# Tuning an antibody against PH0637

An asparagine, with an aspartate right beside it, sits on a helix in an acid-rich patch of our target, the UPF0111 protein PH0637 from Pyrococcus horikoshii. The binder is an antibody Fv. Every structure and binding change here comes from computer prediction, with nothing measured at the bench.

Target: MIKMQVWKKLFAKSPFKPLIRHAEVVVQTVETLEKALDSWARGDYENMKEYAKKVDDLEDIADKIKSELRDSITSKLLMPVQRTDILEYLHMQDKIADAAEDTAKWLLIKRNLDSIPNDIKDIILKMGKESIKAAKLVYEAIKQLDNVLESGFAEKEIKKEYKIIKQIEEVESKIDGLDSKLMEIVFTSELDWKDGLYILNIARTLSNISDKAKDTAERIRVLMNK

Starting design: VH: QVQLVQSGAEVKKPGASVKVSCETSGYTFTRYGISWVRQAPGHGLEWMGWISAYNGRTNYAQKLQGRVTMTTDTSTSTAYMELRSLRSDDTAVYYCARTSYLPGDWVRFDYWGQGTLVTVSS VL: DIQMTQSPSSVSASVGDRVTITCRASQGIYSYLAWFQHKPGKAPKLLIYKASTLESGVPSRFSGSGSGTDFTLTISSLQPEDFATYYCQQYNTFPYTFGQGTRLEIK

Co-folded model of the target and the binder:
Amino acid sequence: MIKMQVWKKLFAKSPFKPLIRHAEVVVQTVETLEKALDSWARGDYENMKEYAKKVDDLEDIADKIKSELRDSITSKLLMPVQRTDILEYLHMQDKIADAAEDTAKWLLIKRNLDSIPNDIKDIILKMGKESIKAAKLVYEAIKQLDNVLESGFAEKEIKKEYKIIKQIEEVESKIDGLDSKLMEIVFTSELDWKDGLYILNIARTLSNISDKAKDTAERIRVLMNK
Amino acid sequence: QVQLVQSGAEVKKPGASVKVSCETSGYTFTRYGISWVRQAPGHGLEWMGWISAYNGRTNYAQKLQGRVTMTTDTSTSTAYMELRSLRSDDTAVYYCARTSYLPGDWVRFDYWGQGTLVTVSS
Amino acid sequence: DIQMTQSPSSVSASVGDRVTITCRASQGIYSYLAWFQHKPGKAPKLLIYKASTLESGVPSRFSGSGSGTDFTLTISSLQPEDFATYYCQQYNTFPYTFGQGTRLEIK
């Protein structure tokens, strides 16, 4: 209560506002990745390349925001949550943008996708849509954490937070199922070895988006215990 | 309201070329691909190739490689198929068909042209 | 190239009959299979896509099933307008090959 009042005066009302600002850029990054994936599936290399560059630019912005926040937070400040917990959250949330950039880099490697069967392209797109959904839910989760704080940890607001966290876990589980299905197709088909490697690496980077979204959601549980 | 209207029947001699047009209306031309399918008398449907109206990328049936060229003109929403070095076994009805390439509807041949009879005879 | 093999090559049936046509792919195509109806002098008509999804405006007596390599088109109660040639087509991998066709004739 008292530490919370001091924190609001020092950090514009909430210690979570900077994390929400970072999350906004992370969402923009993954939304731009969705446009790159859609262009990729259509075989539109030039538009995919343009969106992939925007993903890289947005990931750089997210990384700069992370560095500024890390540099501005010191162990001497009186905070309602521990500095290390905020920094661990920020690290995990930033890794979502890193994974999106990794996906974009892999998309750039192959100019002609005619050798890639449609079932593989469809599974990759489904994984992409679910991974982007997971990242957007992380944004909602950090915003809801601010509501939990503003309400003085009201039980109703905590229940809303756990509902969002559960949704993130469900999306991650769905992506794991899609990844397993894709693995089976790649290893049991007559797909060229290089195309198989290309597809599996795209799938891994998409799975990393949802894995980091889940990891970020677990850090929200830590932040709530204060 | 989606329509694909093809050019009229043609009679050609062996060794000549034919260019069939497929004028589209009622939809956004660049959001779909166009496939070309033919049927020789007494035979089944044969896929000849595909072109993306979005970026002009093509994929041709192997047996037609080197003899077929597919193009689009986005200003007129028209697809073209040119078949060169015609032989008598190229006598067929030639169809254009719209293909979706959105996820889940990647290749759905939902609207077809009326067909163009090309007769190759000496 | 993925070969598509239809069975039977032809079938004679009466109005009201149940007719089943099969299609086999030479390798897995998942659910990326379409069924077409083709009548002389007309363009082919899409009946079913994604193995089992009925195209808009197609009567519910038509149904499709299967995945992987083995697929089935069923007409539950044959109507006079259903006498035609039916084609399957795979669209998972270029080239998007057709089956050889099944002619459905009046008994």

Binder residues carry HC (heavy chain) or LC (light chain), and unprefixed residues belong to the target. Numbering is sequential along each chain. Each variant is built on the working design, the best so far.

## HC R57Y + HC W106I

Q: HC R57 hydrogen-bonds to N112 and forms a salt bridge with D114, while HC W106 grazes A41 and K121. Does this variant improve on the starting design?

A: No, predicted binding declines sharply, and no reliable pose emerges. Losing the salt bridge may matter, but either substitution could be responsible.

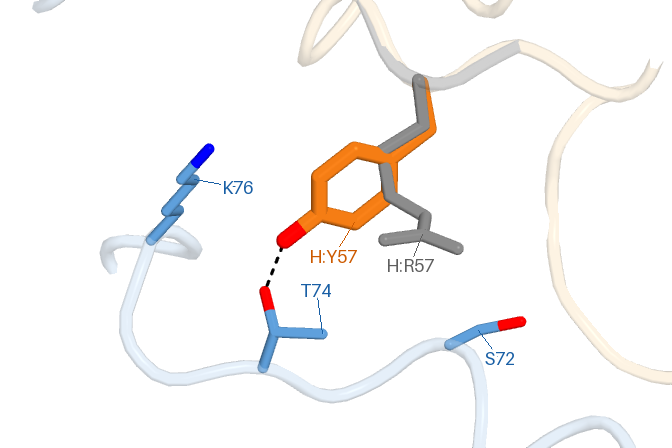
HC R57Y, with the old binder overlaid on the new pose: old side chain gray, new one orange, and target S72, T74 and K76 blue. Dashes in these pictures mark polar contacts in a single prediction; the discussion ignores those that don't recur across predictions.

## LC Y30S + LC K50Y

Q: LC Y30 rests against D119 and I185, and LC K50 brushes D122. Does replacing them make the binder less effective?

A: No, it is predicted to be more effective, and becomes the working design. LC S30 hydrogen-bonds to D119, while LC Y50 makes no lasting contact. A small hydroxyl side chain may suit the aspartate better than a ring.

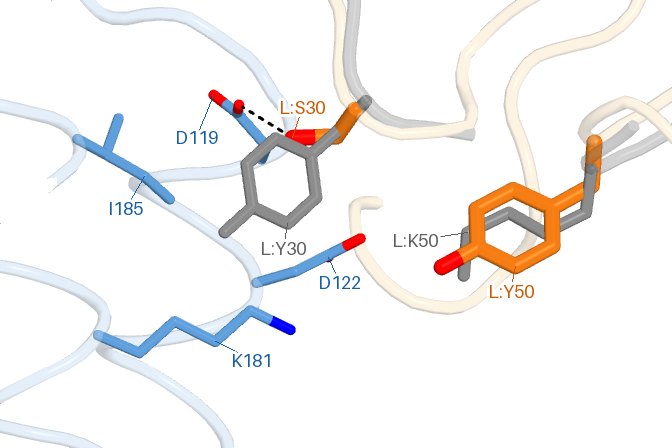
LC Y30S + LC K50Y with target D119, D122, K181 and I185.

## HC R31D + HC G33Y + LC Y50K

Q: None of the outgoing residues holds a steady target contact. Which way does affinity shift?

A: Neither way; predicted affinity is about unchanged. HC Y33 only skims D114. Elsewhere, HC Y101 gains a hydrogen bond to K121 as HC Y54 loses one to N47, perhaps an even trade.

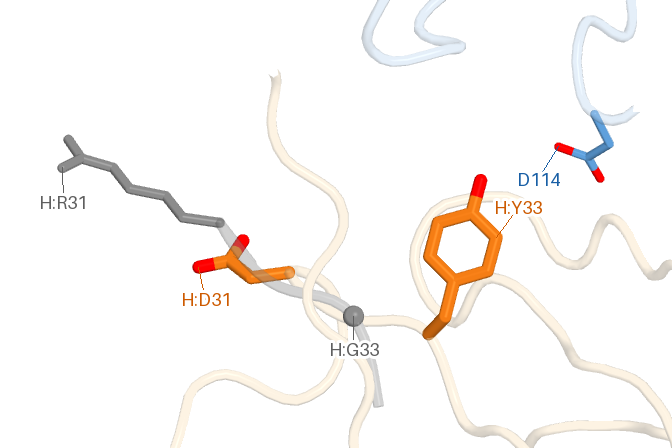
HC G33Y + HC R31D with target D114.

## HC W106S + LC Q27H

Q: HC W106 lightly touches D122, and LC Q27 lies against E190. Would you expect these substitutions to loosen the hold?

A: No, the modelled hold is much the same. LC H27 keeps the E190 contact and HC S106 has no steady partner, suggesting that the tryptophan is dispensable here.

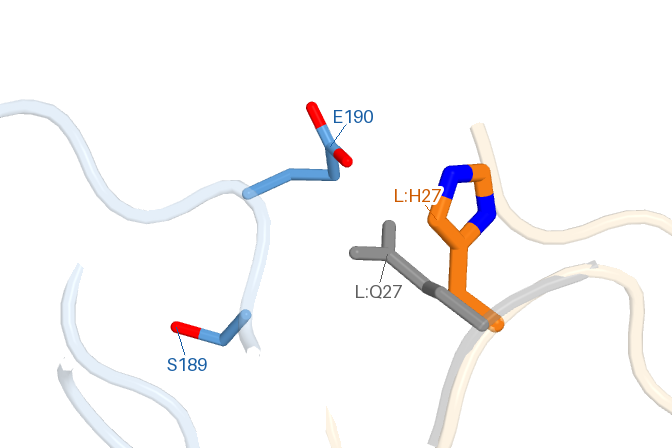
LC Q27H with target S189 and E190.

## HC R31D + HC L102Y + LC Y50K

Q: Of these three, only HC L102 steadily engages the target, at R42. Is binding improved?

A: No, computed binding declines. HC Y102 meets A41 and R42, and salt bridges link HC D31 to R42 and LC K50 to D122. However, LC K50 also nears the positive K126, and LC S30 loses its hydrogen bond to D119, which may outweigh those gains.

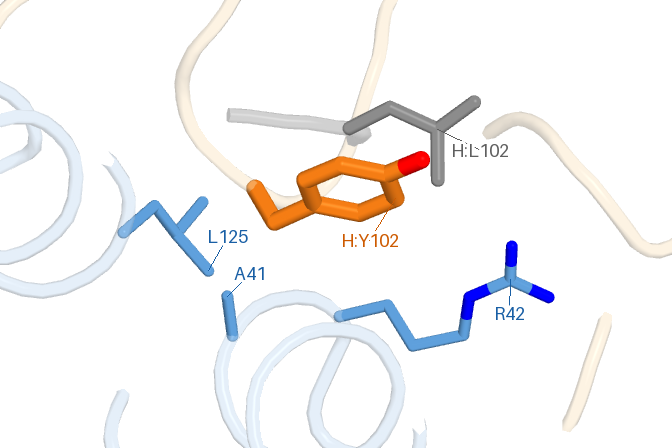
HC L102Y with target A41, R42 and L125.

## HC N59R + HC P103F

Q: HC N59 hydrogen-bonds to D114, and HC P103 nestles against A41 and L125. Is this variant a less effective binder?

A: Yes, far less effective by prediction, with no trustworthy pose. Exchanging a compact, rigid proline for a bulky ring could disrupt CDR-H3, though this pair alone cannot assign blame.

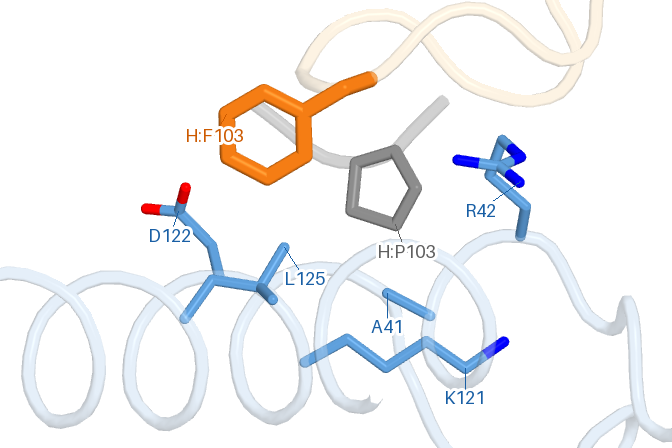
HC P103F with target A41, R42, K121, D122 and L125.

## LC A34N + LC Y50K

Q: Neither LC A34 nor LC Y50 has a steady target partner. Where does affinity go?

A: Upward; predicted affinity rises, and both substitutions carry forward, restoring the original lysine. Neither new residue makes a steady contact, so the contacts leave this gain unexplained.

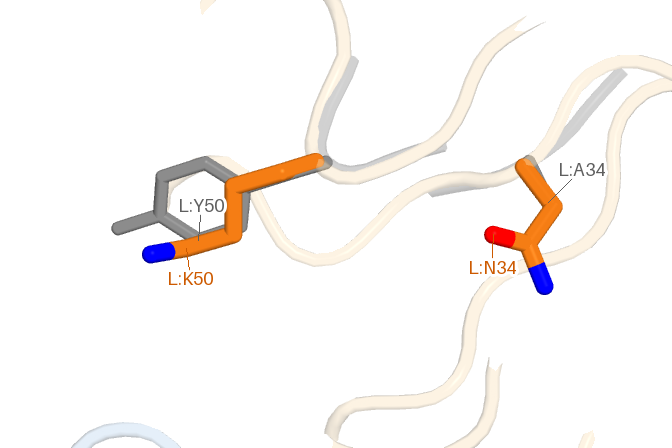
LC Y50K + LC A34N, with no target residue close enough to draw.

## HC R31S + HC S52R + LC N34A

Q: HC R31 sits near the like-charged R42, and the other two lack steady contacts. Should the hold loosen?

A: Yes, it is predicted to loosen. HC R52 gains a salt bridge with D114 and a hydrogen bond to the R42 backbone. But HC N55 loses its bond to G43, HC Y54 switches to the backbone of D44, and HC R57 approaches the positive R111. The added arginine may unsettle CDR-H2.

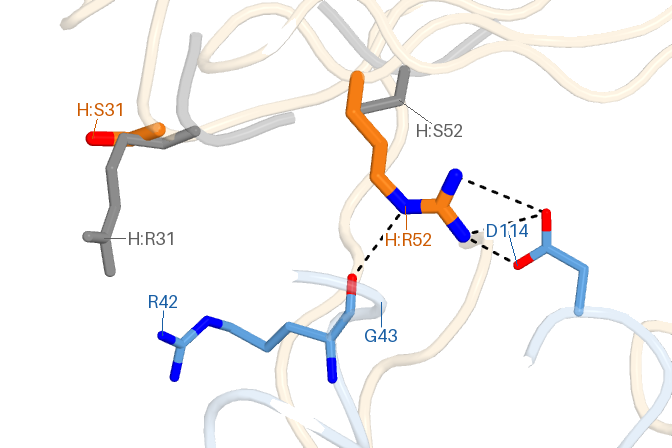
HC S52R + HC R31S with target R42, G43 and D114.

## HC N59W + LC Y32E

Q: HC N59 hydrogen-bonds to D114, while LC Y32 covers N118 and D119 and hydrogen-bonds to D122. Does this variant bind better?

A: No, predicted binding falls steeply, leaving no dependable pose. A glutamate facing two aspartates plausibly causes repulsion, although the bulky tryptophan could also contribute.

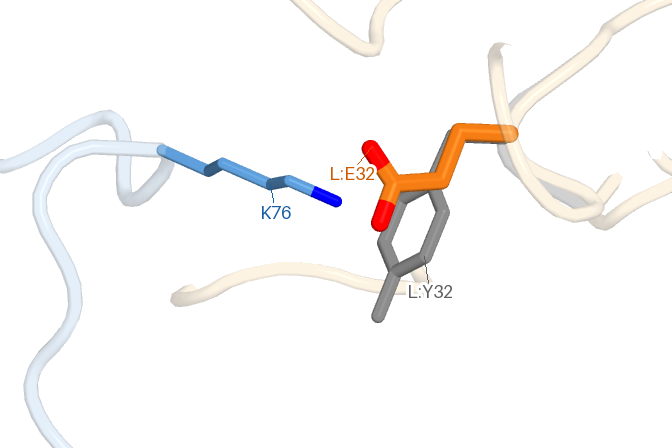
LC Y32E with target K76, the old binder overlaid on the new pose.

## HC R31D + LC G28S + LC F94Y

Q: HC R31 lies near R42, LC G28 has no steady partner, and LC F94 leans on D114. Do these substitutions make binding less effective?

A: No, modelled binding is more effective, and all three are kept. LC Y94 still leans on D114, and the other two make no lasting contact. Relieving repulsion with R42 may help, but earlier variants that replace HC R31 show no gain, so the credit is uncertain.

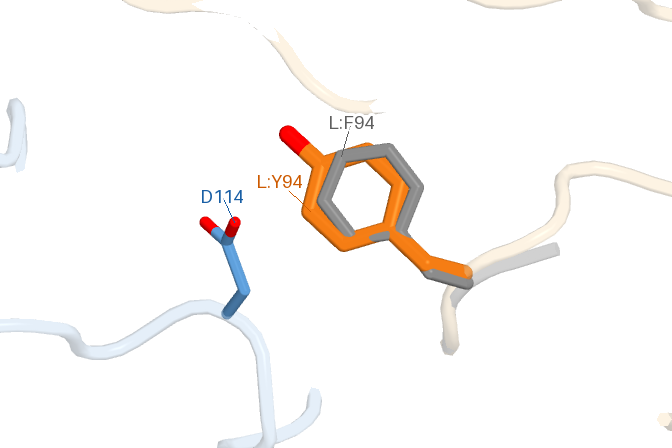
LC F94Y with target D114.

## HC L102K

Q: HC L102 now just brushes R42. In which direction does lysine move affinity?

A: In neither; affinity is expected to stay level. HC K102 touches R42 just as lightly, which suggests a tolerant, peripheral position.

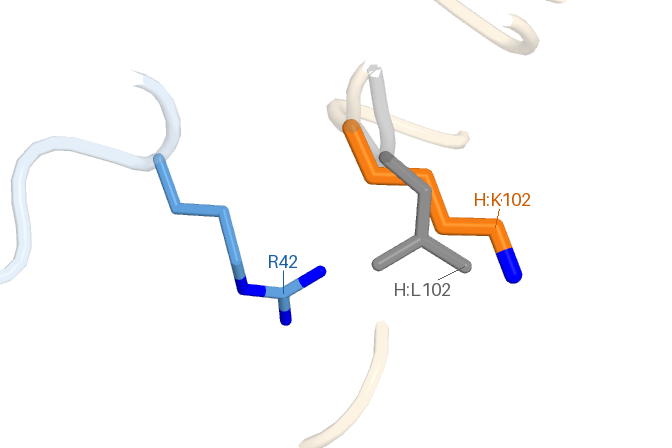
HC L102K with target R42.

## HC V107Y + LC N34A

Q: HC V107 grazes N118, and LC N34 has no steady contact. Would you expect a looser grip?

A: Yes, the computed grip loosens. HC Y107 presses against N118, but the salt bridge from HC R57 to D114 disappears, as does CDR-H3 packing against K121 and L125. The larger ring may displace its neighbours, and losing LC N34 may also cost something.

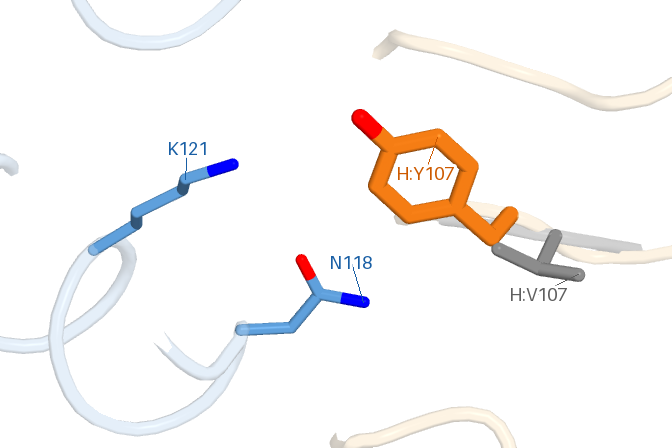
HC V107Y with target N118 and K121.

## LC S31D + LC N34A + LC T93W

Q: LC T93 skims P117, while the other two lack steady partners. Does binding improve over the working design?

A: No, predicted binding is on a par. LC W93 settles against P117 and L191, but HC Y54 loses its hydrogen bond to D44 and HC W106 its packing against K121, possibly cancelling the benefit.

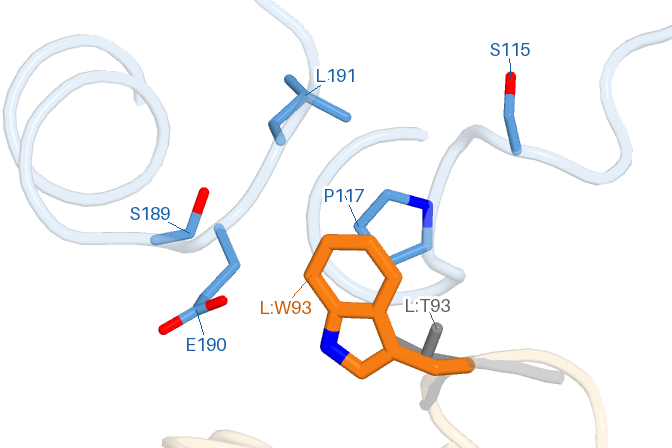
LC T93W with target S115, P117, S189, E190 and L191.

## LC N34A + LC Y96W

Q: LC Y96 hydrogen-bonds to N118, and LC N34 makes no lasting contact. Is the binder less effective without them?

A: No, it is modelled as about equally effective. LC W96, lacking the hydroxyl, only grazes N118. New hydrogen bonds from HC Y101 to N118 and K121 may compensate.

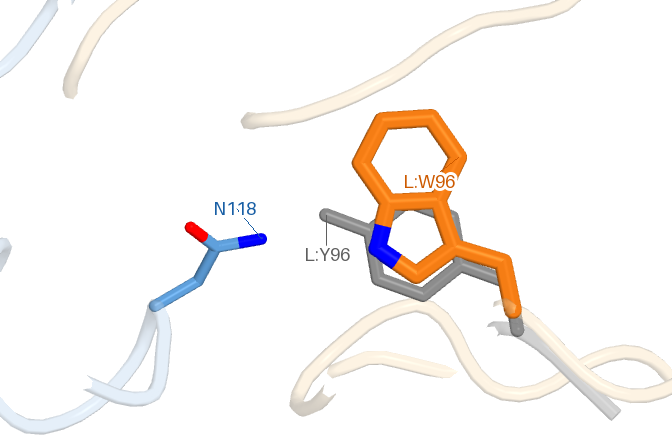
LC Y96W with target N118.

## HC S52R + LC N34A + LC T93Y

Q: The only contact among these three is a light touch from LC T93 on P117. How does affinity respond?

A: Predicted affinity hardly moves. LC Y93 rests on P117, HC R52 merely brushes R42, and LC Y96 loses its bond to N118. Gains and losses may balance.

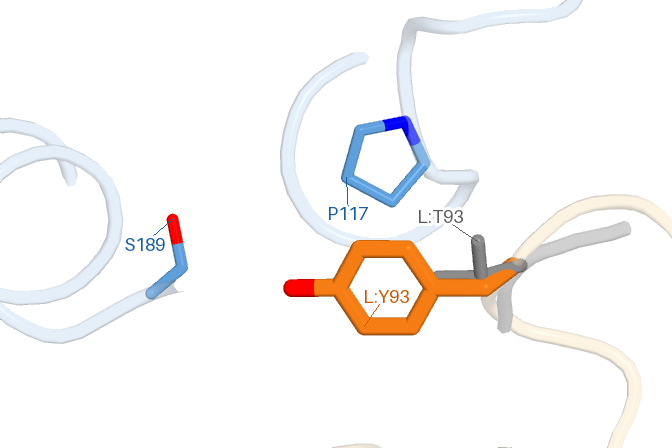
LC T93Y with target P117 and S189.

## HC L102K + LC T93Y

Q: HC L102 and LC T93 make glancing contact with R42 and P117, respectively. Will this pairing loosen the hold?

A: No, the predicted hold tightens, and this becomes the working design. LC Y93 lies against P117, while HC K102 has no steady partner. Since HC L102K alone is neutral, the tyrosine likely supplies the gain, at least in this combination. Aromatic rings often stack well on proline.

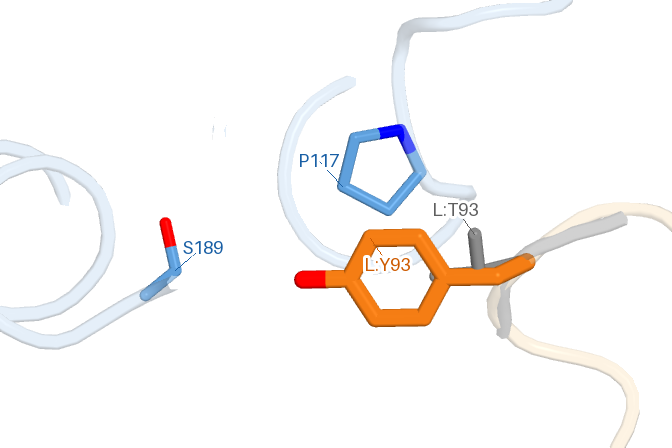
LC T93Y beside target P117 and S189.

## HC N59R

Q: HC N59 hydrogen-bonds to D114. Does arginine improve binding?

A: No, computed binding is comparable. HC R59 forms a salt bridge with D114 and a hydrogen bond to N112, perhaps offset by bonds lost elsewhere to D44 and N118. This tolerance points to HC P103F as the cause of the earlier steep drop, although the background has since changed.

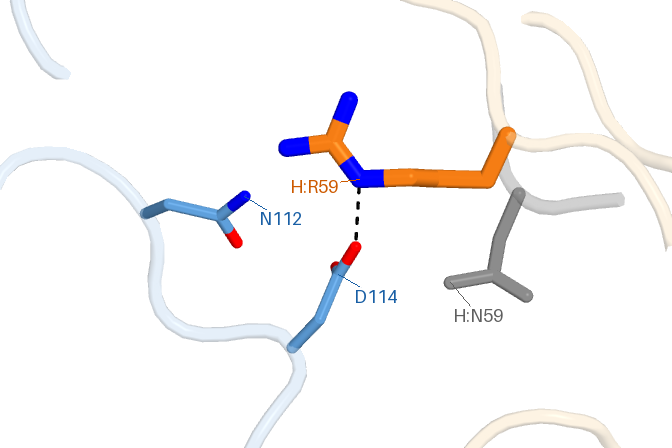
HC N59R with target N112 and D114.

## HC K102L + LC S30N + LC N34A

Q: LC S30 hydrogen-bonds to D119, and the others have no steady contacts. Do these substitutions leave the binder less effective?

A: Yes, it is predicted to be less effective. HC L102 packs against R42, while LC N30 touches D119 without the hydrogen bond. That loss may matter, but the variant also undoes two retained substitutions.

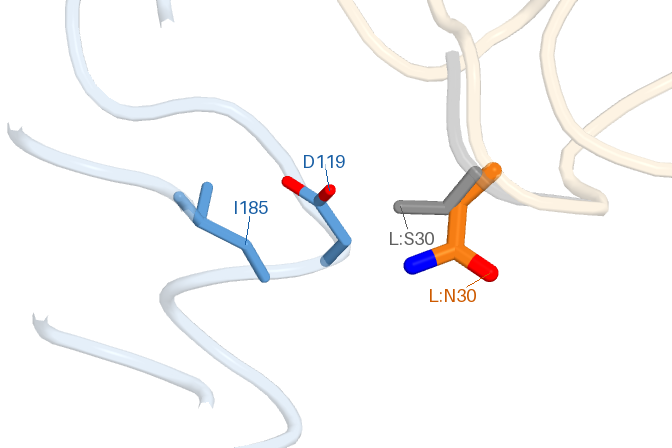
LC S30N with target D119 and I185.

## What the predictions favor

The best design overall is the one reached with HC L102K + LC T93Y, and it is predicted to bind far better than the start. In full, it carries HC R31D + HC L102K + LC G28S + LC Y30S + LC A34N + LC T93Y + LC F94Y.

Final design: VH: QVQLVQSGAEVKKPGASVKVSCETSGYTFTDYGISWVRQAPGHGLEWMGWISAYNGRTNYAQKLQGRVTMTTDTSTSTAYMELRSLRSDDTAVYYCARTSYKPGDWVRFDYWGQGTLVTVSS VL: DIQMTQSPSSVSASVGDRVTITCRASQSISSYLNWFQHKPGKAPKLLIYKASTLESGVPSRFSGSGSGTDFTLTISSLQPEDFATYYCQQYNYYPYTFGQGTRLEIK

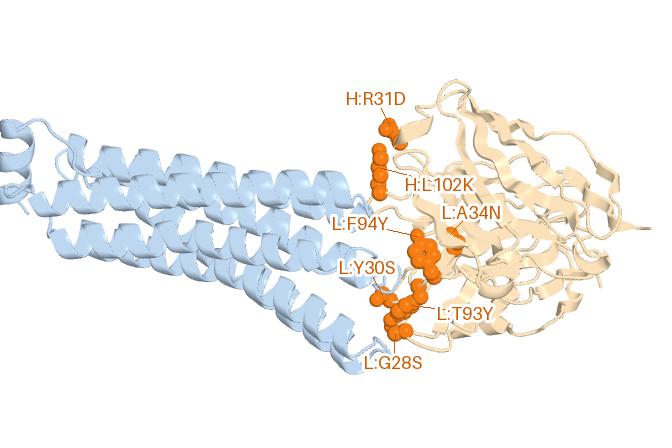
The final complex, with the target pale blue, the binder pale orange and side chains that differ from the start as orange spheres.

The predictions favor neutral hydrogen-bonding groups around the target's N118, D119 and D122. That means a small hydroxyl at LC S30, tyrosine at LC Y32 and an amide at LC N92, with the CDR-L3 backbone holding N118. They also favor aromatic rings at LC Y93 against P117 and at LC Y94 against D114.

On the heavy chain, the favored arrangement meets D114 with a positive charge at HC R57 and a hydrogen-bond donor at HC N59. HC Y54 bonds to D44 and N47, and the compact HC P103 fits against R42 and L125. HC W106 and LC Y96 also make contacts, though each is replaced in one variant without a net predicted loss. LC N34 seems worth keeping, as no variant that removes it comes out ahead.

The warnings all come from combined substitutions, so they are tentative. The predictions disfavor an acid in place of LC Y32, bulky rings at HC P103 or HC V107, and loss of the HC R57 charge. Even a new salt bridge can bring no predicted gain when existing hydrogen bonds are lost along the way.